# Shaping a nanobody against a cyclase family protein

A tryptophan on a helix is the most distinctive residue of this site on the target, a cyclase family protein. Around it lie other hydrophobic side chains and loops rich in polar and charged groups.

Target sequence: MKYDLTIQVDMCLMEQWLSTQENRHLATGHVGTHLDTYEKSVIPLDYITCPGILWDISNIAENREIALSDIEDLNIPENAFLLIRTGRSEREKYGTVDYFREHPQLSNELIQWLSNKPLRFLGIDCSGIRRGKEHEPADRLLEKHGIFVIENLSGLNQLLDADVFQVYTLWFDDPVATGLRCKVVADIGEK

Starting nanobody: DVQLVESGGGLVQPGGSLRLSCAASGFVDSILTMGWFRQAPGKEREFIGAIYVDSGSKYYAVSEKGRFTISRDNSKNTLYLQMNSLRPEDTAVYYCAASDENLLFFGPEFFEYWGQGTLVTVSS

Backbone model:
């Protein structure tokens, strides 16, 4: 059973925003589900297929910052795609104020701890792991450890009953971009 | 705790020019996007243009290409709008707006902070 975790984007709204952009090519890389590549790293092709694990924090994410103490005995497989479900994209439509404003955050202590784990991707179903001026430094920290943040995932609730599964992530390389739109598909096998 | 104060509005003849200023004070270090809007009587707030504070990248509504220029003085935390070749239909209250985010969309609902506005009247 395959689940598309790529968020749907209202293309009329996107065309309106892109029409104001000086460099539409670079701006497009940050629309919807995308990889942040502020260090402009080349992502290894081996990353296309990763074992995936879901961490569901939807019961606390809207109420407070997610702390290191909130991570329990989560067995992160080697070379994993860690999928973090806040539930934001399930409750709010991408492109609206309510989707972006005050989105859930991971604590800086938690982000530092994750940077030392055997991860390939850190995916989240809201518009980042930190807000405002803290957004880019948090993504750069992980990228320097070979871990790429993927924002704006959708449909993570479909994975709640899955154990470890396969995730396929596809992007187009762009050496000047700071964001790369990507397709993300989870394969939980046959039920 | 960000305050925006516009100045420079007034009466100007058609074909004239005017420069608006917006002074930012308070927790200005958090600001990542600043923009200009206007509202003519009986109309909705209209986006004019925006600037990303860190990169200096500028964005304009398609309709405003060539007549209006946005600039910012980072040392004074002041946003400017240079308006040239003014027409009577440019008569509006002009607003400065700001956000703590690098905004993806420039609808007025995405901006957290607003000035009180400055009136520009273009009339012979």
């Amino acid at each position: 059973m395959k689940y598309d975790l790529t968020i749907q984007v209202d293309m009329c709204l996107m065309e309106q925003w892109l029409s104001t952009q000086e460099n539409r090519h670079l701006a497009t890389g940050h629309v919807g589900t995308h990889l942040d590549t502020y260090e402009k790293s080349v992502i290894p092709l081996d990353y296309i297929t990763c074992p995936g694990i879901l961490w569901d924090i939807s019961n606390i994410a809207e109420n407070r910052e997610i702390a290191l103490s909130d991570i329990e005995d989560l067995n992160i497989p080697e070379n994993a795609f860690l999928l973090i479900r806040t539930g934001r994209s399930e409750r709010e439509k991408y492109g609206t104020v309510d989707y972006f404003r005050e989105h859930p955050q991971l604590s800086n202590e938690l982000i530092q701890w994750l940077s030392n784990k055997p991860l390939r991707f850190l995916g989240i179903d809201c518009s980042g792991i930190r807000r405002g001026k803290e957004h880019e430094p948090a993504d750069r920290l992980l990228e320097k450890h070979g871990i790429f943040v993927i924002e704006n995932l959708s449909g993570l609730n479909q994975l709640l009953d899955a154990d470890v599964f396969q995730v396929y992530t596809l992007w187009f390389d762009d050496p000047v971009a700071t964001g790369l739109r990507c397709k993300v598909v989870a394969d939980i096998g046959e039920k | 705790d960000v305050q925006l104060v516009e100045s420079g509005g007034g009466l100007v003849q058609p074909g004239g020019s005017l420069r608006l200023s917006c002074a930012a004070s308070g927790f200005v270090d958090s600001i990542l996007t600043m923009g200009w809007f206007r509202q003519a009587p009986g109309k909705e707030r209209e986006f004019i243009g925006a600037i990303y504070v860190d990169s200096g990248s500028k964005y304009y509504a398609v309709s405003e290409k060539g007549r209006f220029t946005i600039s910012r003085d980072n040392s004074k935390n002041t946003l400017y709008l240079q308006m040239n070749s003014l027409r009577p239909e440019d008569t509006a209250v002009y607003y400065c707006a700001a956000s703590d985010e690098n905004l993806l969309f420039f609808g007025p609902e995405f901006f957290e902070y607003w000035g009180q506005g400055t009136l520009v009247t273009v009339s012979s």

Residues are numbered sequentially along each chain, not by an antibody scheme. All structures and binding outcomes here are computational estimates, and none has been measured.

## Round 1

Problem: In the starting binder, D29 in CDR1 makes a backbone hydrogen bond to target K133, and F105 in CDR3 rests against target L13, M14, W17, G95 and F100. How does D29Y/F105Y fare?

Solution: It is far inferior by the score, so the starting design stays. No reliable binding pose emerges. The added hydroxyl at 105 may suit its greasy surroundings poorly, but the change at 29 could also be responsible.

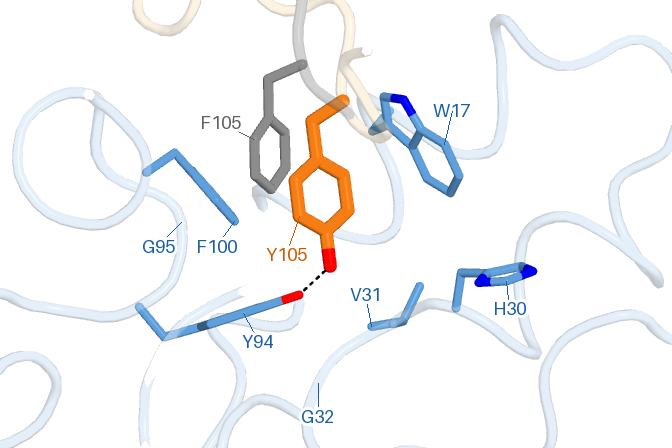
F105Y is shown with target W17, H30, V31, Y94 and F100, with the old side chain gray, the new one orange and target residues blue. In every panel, a dashed line is a polar contact in that particular model; the text follows the consensus of the predictions, so the two can differ.

## Round 2

Problem: Binder Y59 in CDR2 lies against target T20 and Q21, while F110 in CDR3 meets target T96, V97 and F100. What does Y59R/F110I do?

Solution: The variant is far inferior by the score and is dropped. It cannot be placed on the target with confidence. Losing two aromatic rings plausibly removes important packing, though their contributions cannot be separated.

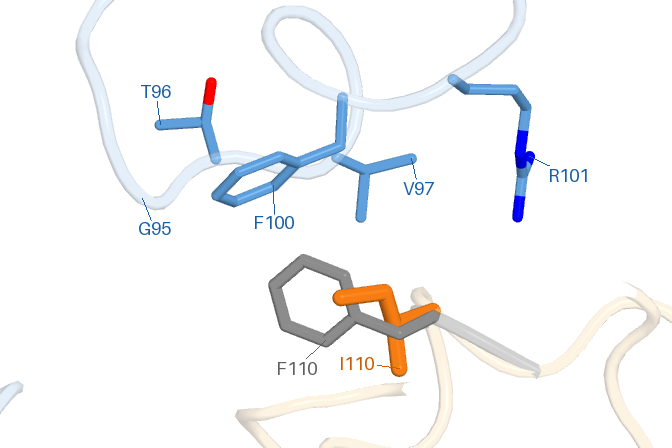
F110I is overlaid on the earlier pose, beside target T96, V97, F100 and R101.

## Round 3

Problem: Binder D100 in CDR3 only grazes target G132. What follows from D100G?

Solution: By the score it is far inferior, and D100 stays. The model finds no convincing pose. So faint a contact hardly explains this, but glycine may loosen CDR3 or remove a side chain that supports its shape.

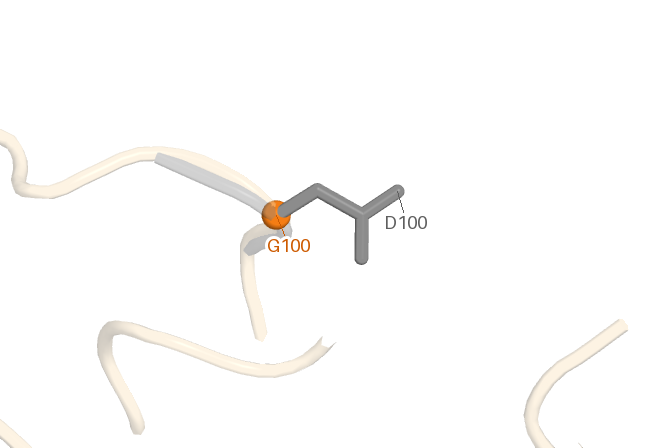
D100G is overlaid on the earlier pose, with no target residue near enough to draw.

## Round 4

Problem: Binder S30 in CDR1 brushes target K133, and S99 in CDR3 has no lasting target contact. How does S30W/S99D compare with the start?

Solution: It is superior by the score, and both mutations carry forward. Binder W30 still only brushes K133, and D99 gains no stable partner, so the contacts leave the improvement unexplained.

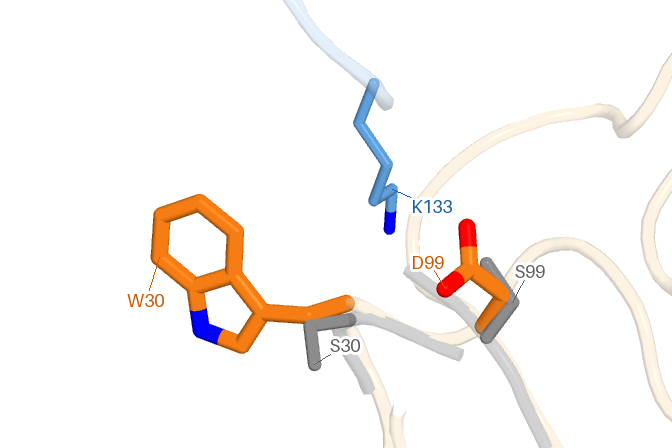
S30W/S99D is shown with target K133.

## Round 5

Problem: Binder L104 in CDR3 leans on target W17 and makes a backbone hydrogen bond to it. Binder F110 covers target G95, T96, V97 and F100. What happens with L104M/F110S?

Solution: The pair is far inferior by the score to the best design so far and is discarded. M104 keeps both interactions with W17 and adds target M14, whereas S110 merely skims target V97 and R101. Replacing the ring with a small polar group is the likelier cause, though it is not tested alone.

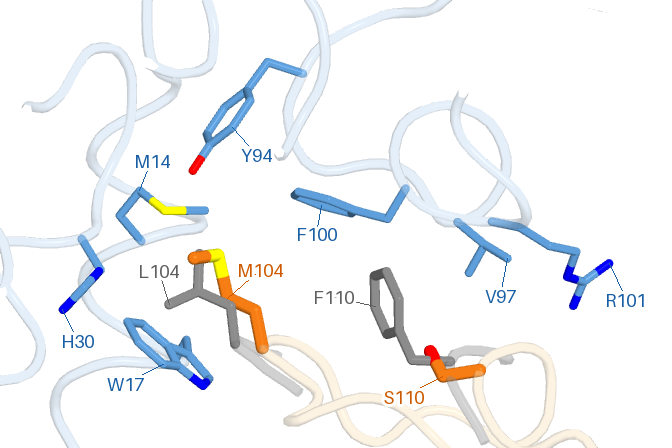
L104M/F110S appears with target M14, W17, V97, F100 and R101.

## Round 6

Problem: In the binder's CDR3, F106 lightly touches target W17, T20 and Q21, and G107 has no regular partner. What is the effect of F106L/G107Q?

Solution: Superior by the score, this becomes the best design so far. L106 stays in light contact with T20 and Q21, and Q107 settles against W17. Elsewhere, binder Y52 gains a hydrogen bond to target Q21, Y59 reaches target E22 and L104 meets target L18, while F110 leaves target T96. The two mutations together may let the interface reseat more snugly.

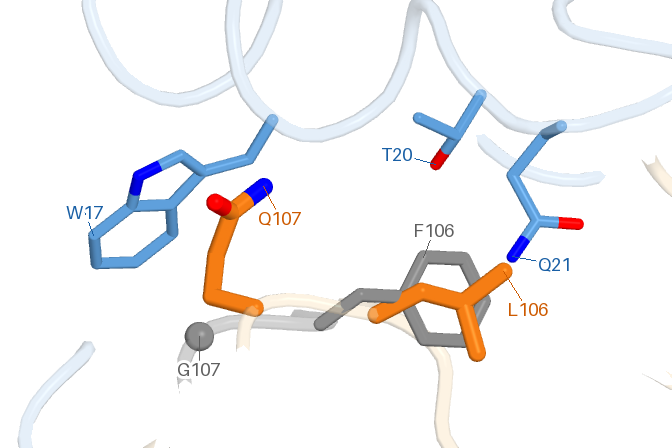
F106L/G107Q is shown beside target W17, T20 and Q21.

## Round 7

Problem: Binder S57 in CDR2 makes no sustained target contact, and binder D100 just reaches target G132 and K133. Where does S57T/D100E stand?

Solution: It is about level by the score and is not adopted. The contacts are unchanged. Unlike glycine, glutamate keeps an acidic side chain at 100, which may preserve whatever aspartate does for the loop.

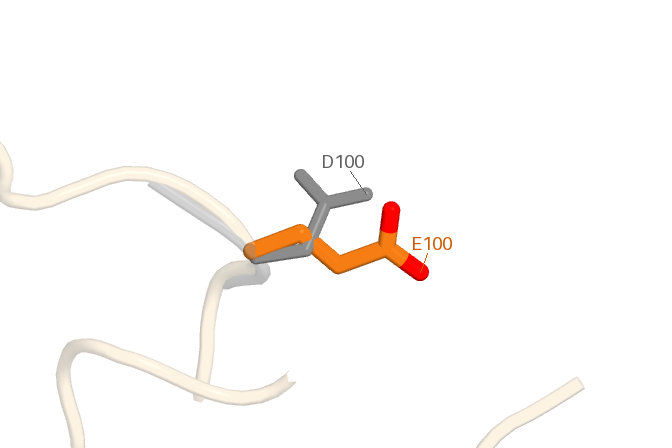
D100E is shown, with no target residue close enough to draw.

## Round 8

Problem: Binder S57 still has no steady partner on the target. What does S57T do alone?

Solution: The result is roughly equal by the score, so serine remains. T57 does not engage the target either. Read with the previous round, this suggests that S57T and D100E are each close to neutral.

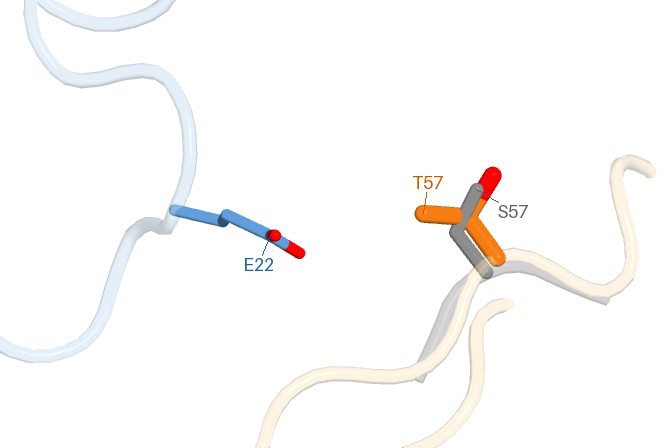
S57T is shown with target E22.

## Round 9

Problem: Binder S55, also in CDR2, has no persistent contact with the target. How does S55G turn out?

Solution: It proves superior by the score and is kept. G55 makes no stable contact, and the one new feature is binder D54 approaching target E136, a pairing of like charges that should repel. The contacts do not account for the gain, although glycine might ease a turn in CDR2.

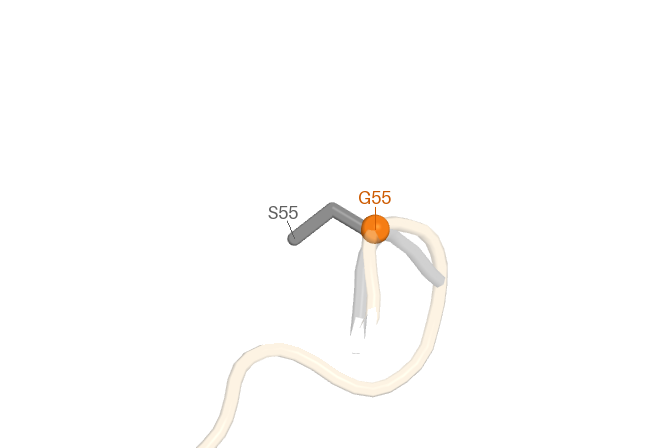
S55G is shown, with no target residue within drawing range.

## Round 10

Problem: Binder Y52 in CDR2 hydrogen bonds to target Q21, which L103 in CDR3 touches faintly. What comes of Y52N/L103I?

Solution: By the score the variant is far inferior, and neither mutation is kept. Neither new residue holds a target contact. Binder Y59 loses target E22, and L104 trades target L18 for W17, while F105 gains target L13 and G95. Asparagine is probably too short to replace the tyrosine's hydrogen bond, though I103 may also disturb CDR3.

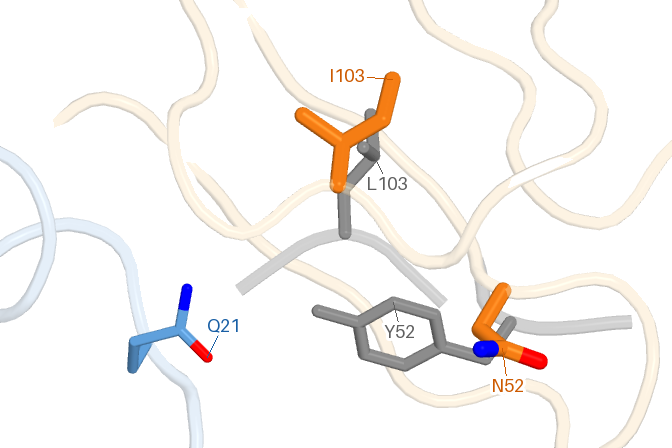
Y52N/L103I appears with target Q21.

## Round 11

Problem: Binder L104 now sits among target L18, A27, H30 and V31, with a backbone hydrogen bond to Q21. How does L104I compare?

Solution: It is far inferior by the score, so leucine stays. I104 contacts only target W17, and binder Y52 loses its hydrogen bond to Q21. The two side chains are equal in size and similarly hydrophobic, which points to shape: isoleucine branches next to the backbone and seems unable to enter the same pocket.

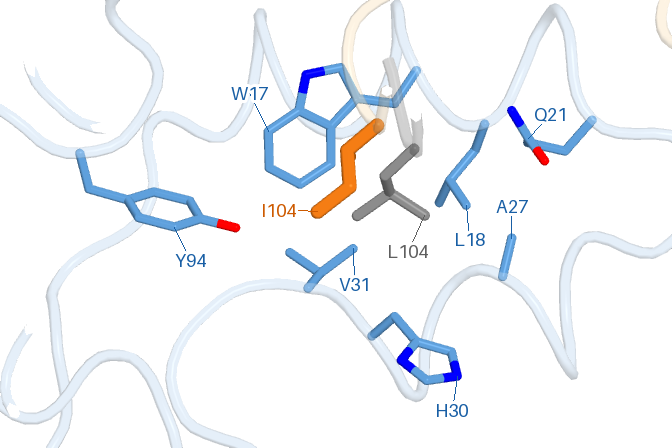
L104I is shown with target W17, L18, Q21, A27, H30 and V31.

## Round 12

Problem: Binder K58 in CDR2 grazes target E22, and E109 in CDR3 rests on target V97. What does K58Y/E109W bring?

Solution: The two designs are comparable by the score, and the best design so far stands. Y58 still only grazes E22, while W109 contacts target W17 as well as V97. Binder D54 is no longer close to target E136. These apparent gains bring no clear predicted benefit, and the contacts do not show why.

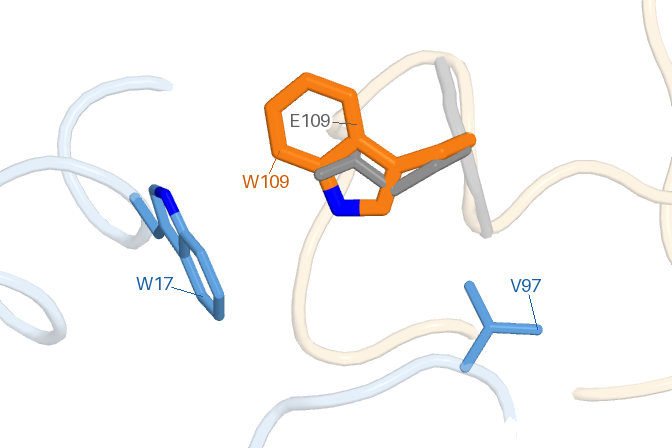
E109W is shown beside target W17 and V97.

## Round 13

Problem: Binder L106 lies against target T20. What is the result of L106K?

Solution: Far inferior by the score, it is set aside. K106 only skims target S19. Binder F47 in the framework also loses T20, and W30 loses its packing on target K133. New polar links, including a salt bridge from binder D99 to target R101, do not compensate. Since phenylalanine and leucine are both tolerated at 106, the position seems to prefer a nonpolar side chain to a positive charge.

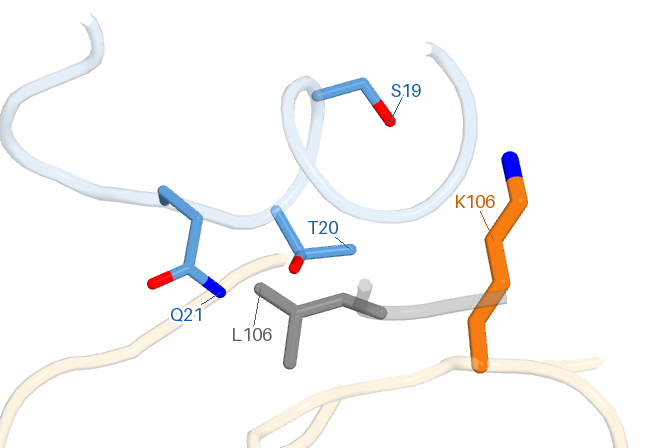
L106K appears with target S19, T20 and Q21.

## Round 14

Problem: Binder L32 in CDR1 presses on target G132 and K133, and binder Y59 spans target T20, Q21 and E22. How does L32D/Y59Q fare?

Solution: This pair is far inferior by the score and is not retained. No dependable pose is found. Aspartate might seem a partner for K133, but burying a charge in place of leucine can be costly, and glutamine lacks tyrosine's broad face. Either mutation could explain the loss.

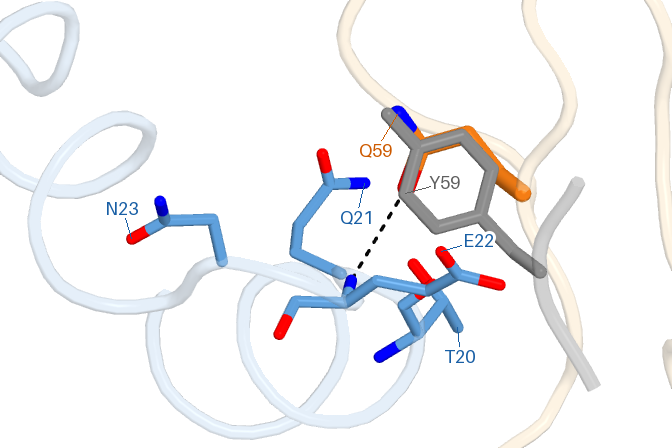
Y59Q is shown with target T20, Q21, E22 and N23.

## Round 15

Problem: Binder Y59 lies along target T20, Q21 and E22, and binder F110 nestles against target W17, G95, V97 and F100. What happens with Y59P/F110I?

Solution: The outcome is far inferior by the score, and both rings stay. P59 hardly reaches E22, and I110 contacts only target T96 and F100. Binder E112 gains a salt bridge to target R101, but W30 and E101 lose their packing on target K133 and R131, respectively. Reduced aromatic surface is a plausible cause, and proline may also distort the backbone.

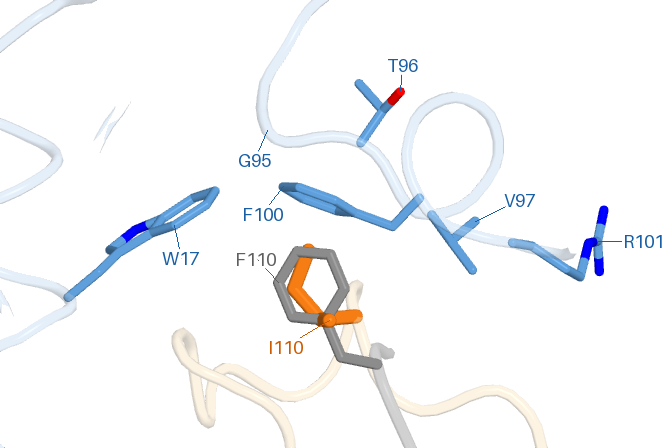
F110I is shown with target W17, G95, T96, V97 and F100.

## The final design

The overall best design comes from round 9 and carries S30W/S55G/S99D/F106L/G107Q. It is far superior to the start by the score, and its interface is predicted with confidence.

Final sequence: DVQLVESGGGLVQPGGSLRLSCAASGFVDWILTMGWFRQAPGKEREFIGAIYVDGGSKYYAVSEKGRFTISRDNSKNTLYLQMNSLRPEDTAVYYCAADDENLLFLQPEFFEYWGQGTLVTVSS

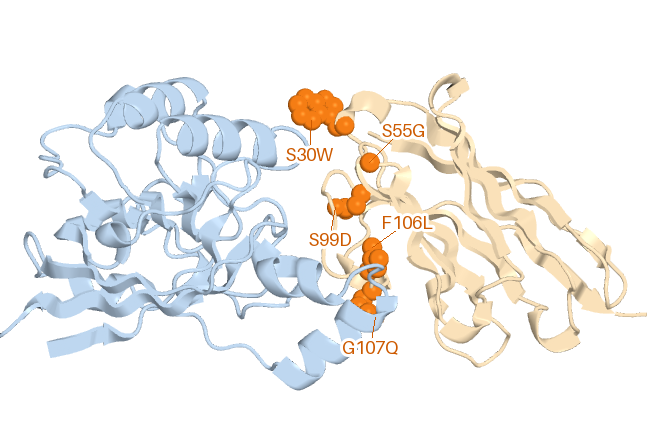
The whole final complex shows the target in pale blue and the binder in pale orange, with side chains that differ from the start as orange spheres.

## What this target wants from a binder

The predictions favor a largely hydrophobic CDR3 gathered around target W17. Binder L104 fills the pocket formed by target L18, A27, H30 and V31, where even isoleucine is a poor substitute. Binder F105 and F110 both contact target W17 and F100, and Q107 adds to the cover on W17. Position 106, beside target T20, favors leucine over lysine.

Around this core, the models favor binder Y52 for its hydrogen bond to target Q21, and Y59 for its broad contact with target T20 through E22. Binder D29, W30, L32 and E101 hold the target stretch from R131 to E134 through packing and backbone hydrogen bonds. Every variant replacing binder L32, Y52, Y59, F105 or F110 is predicted to bind far worse, although each carries a second mutation.

Positions with little contact matter too: the predictions favor glycine at binder position 55 but an acidic side chain over glycine at 100. They argue against shrinking the rings at 52, 59 and 110, putting charges in place of packed leucines, or giving up fitted nonpolar contacts for a new salt bridge.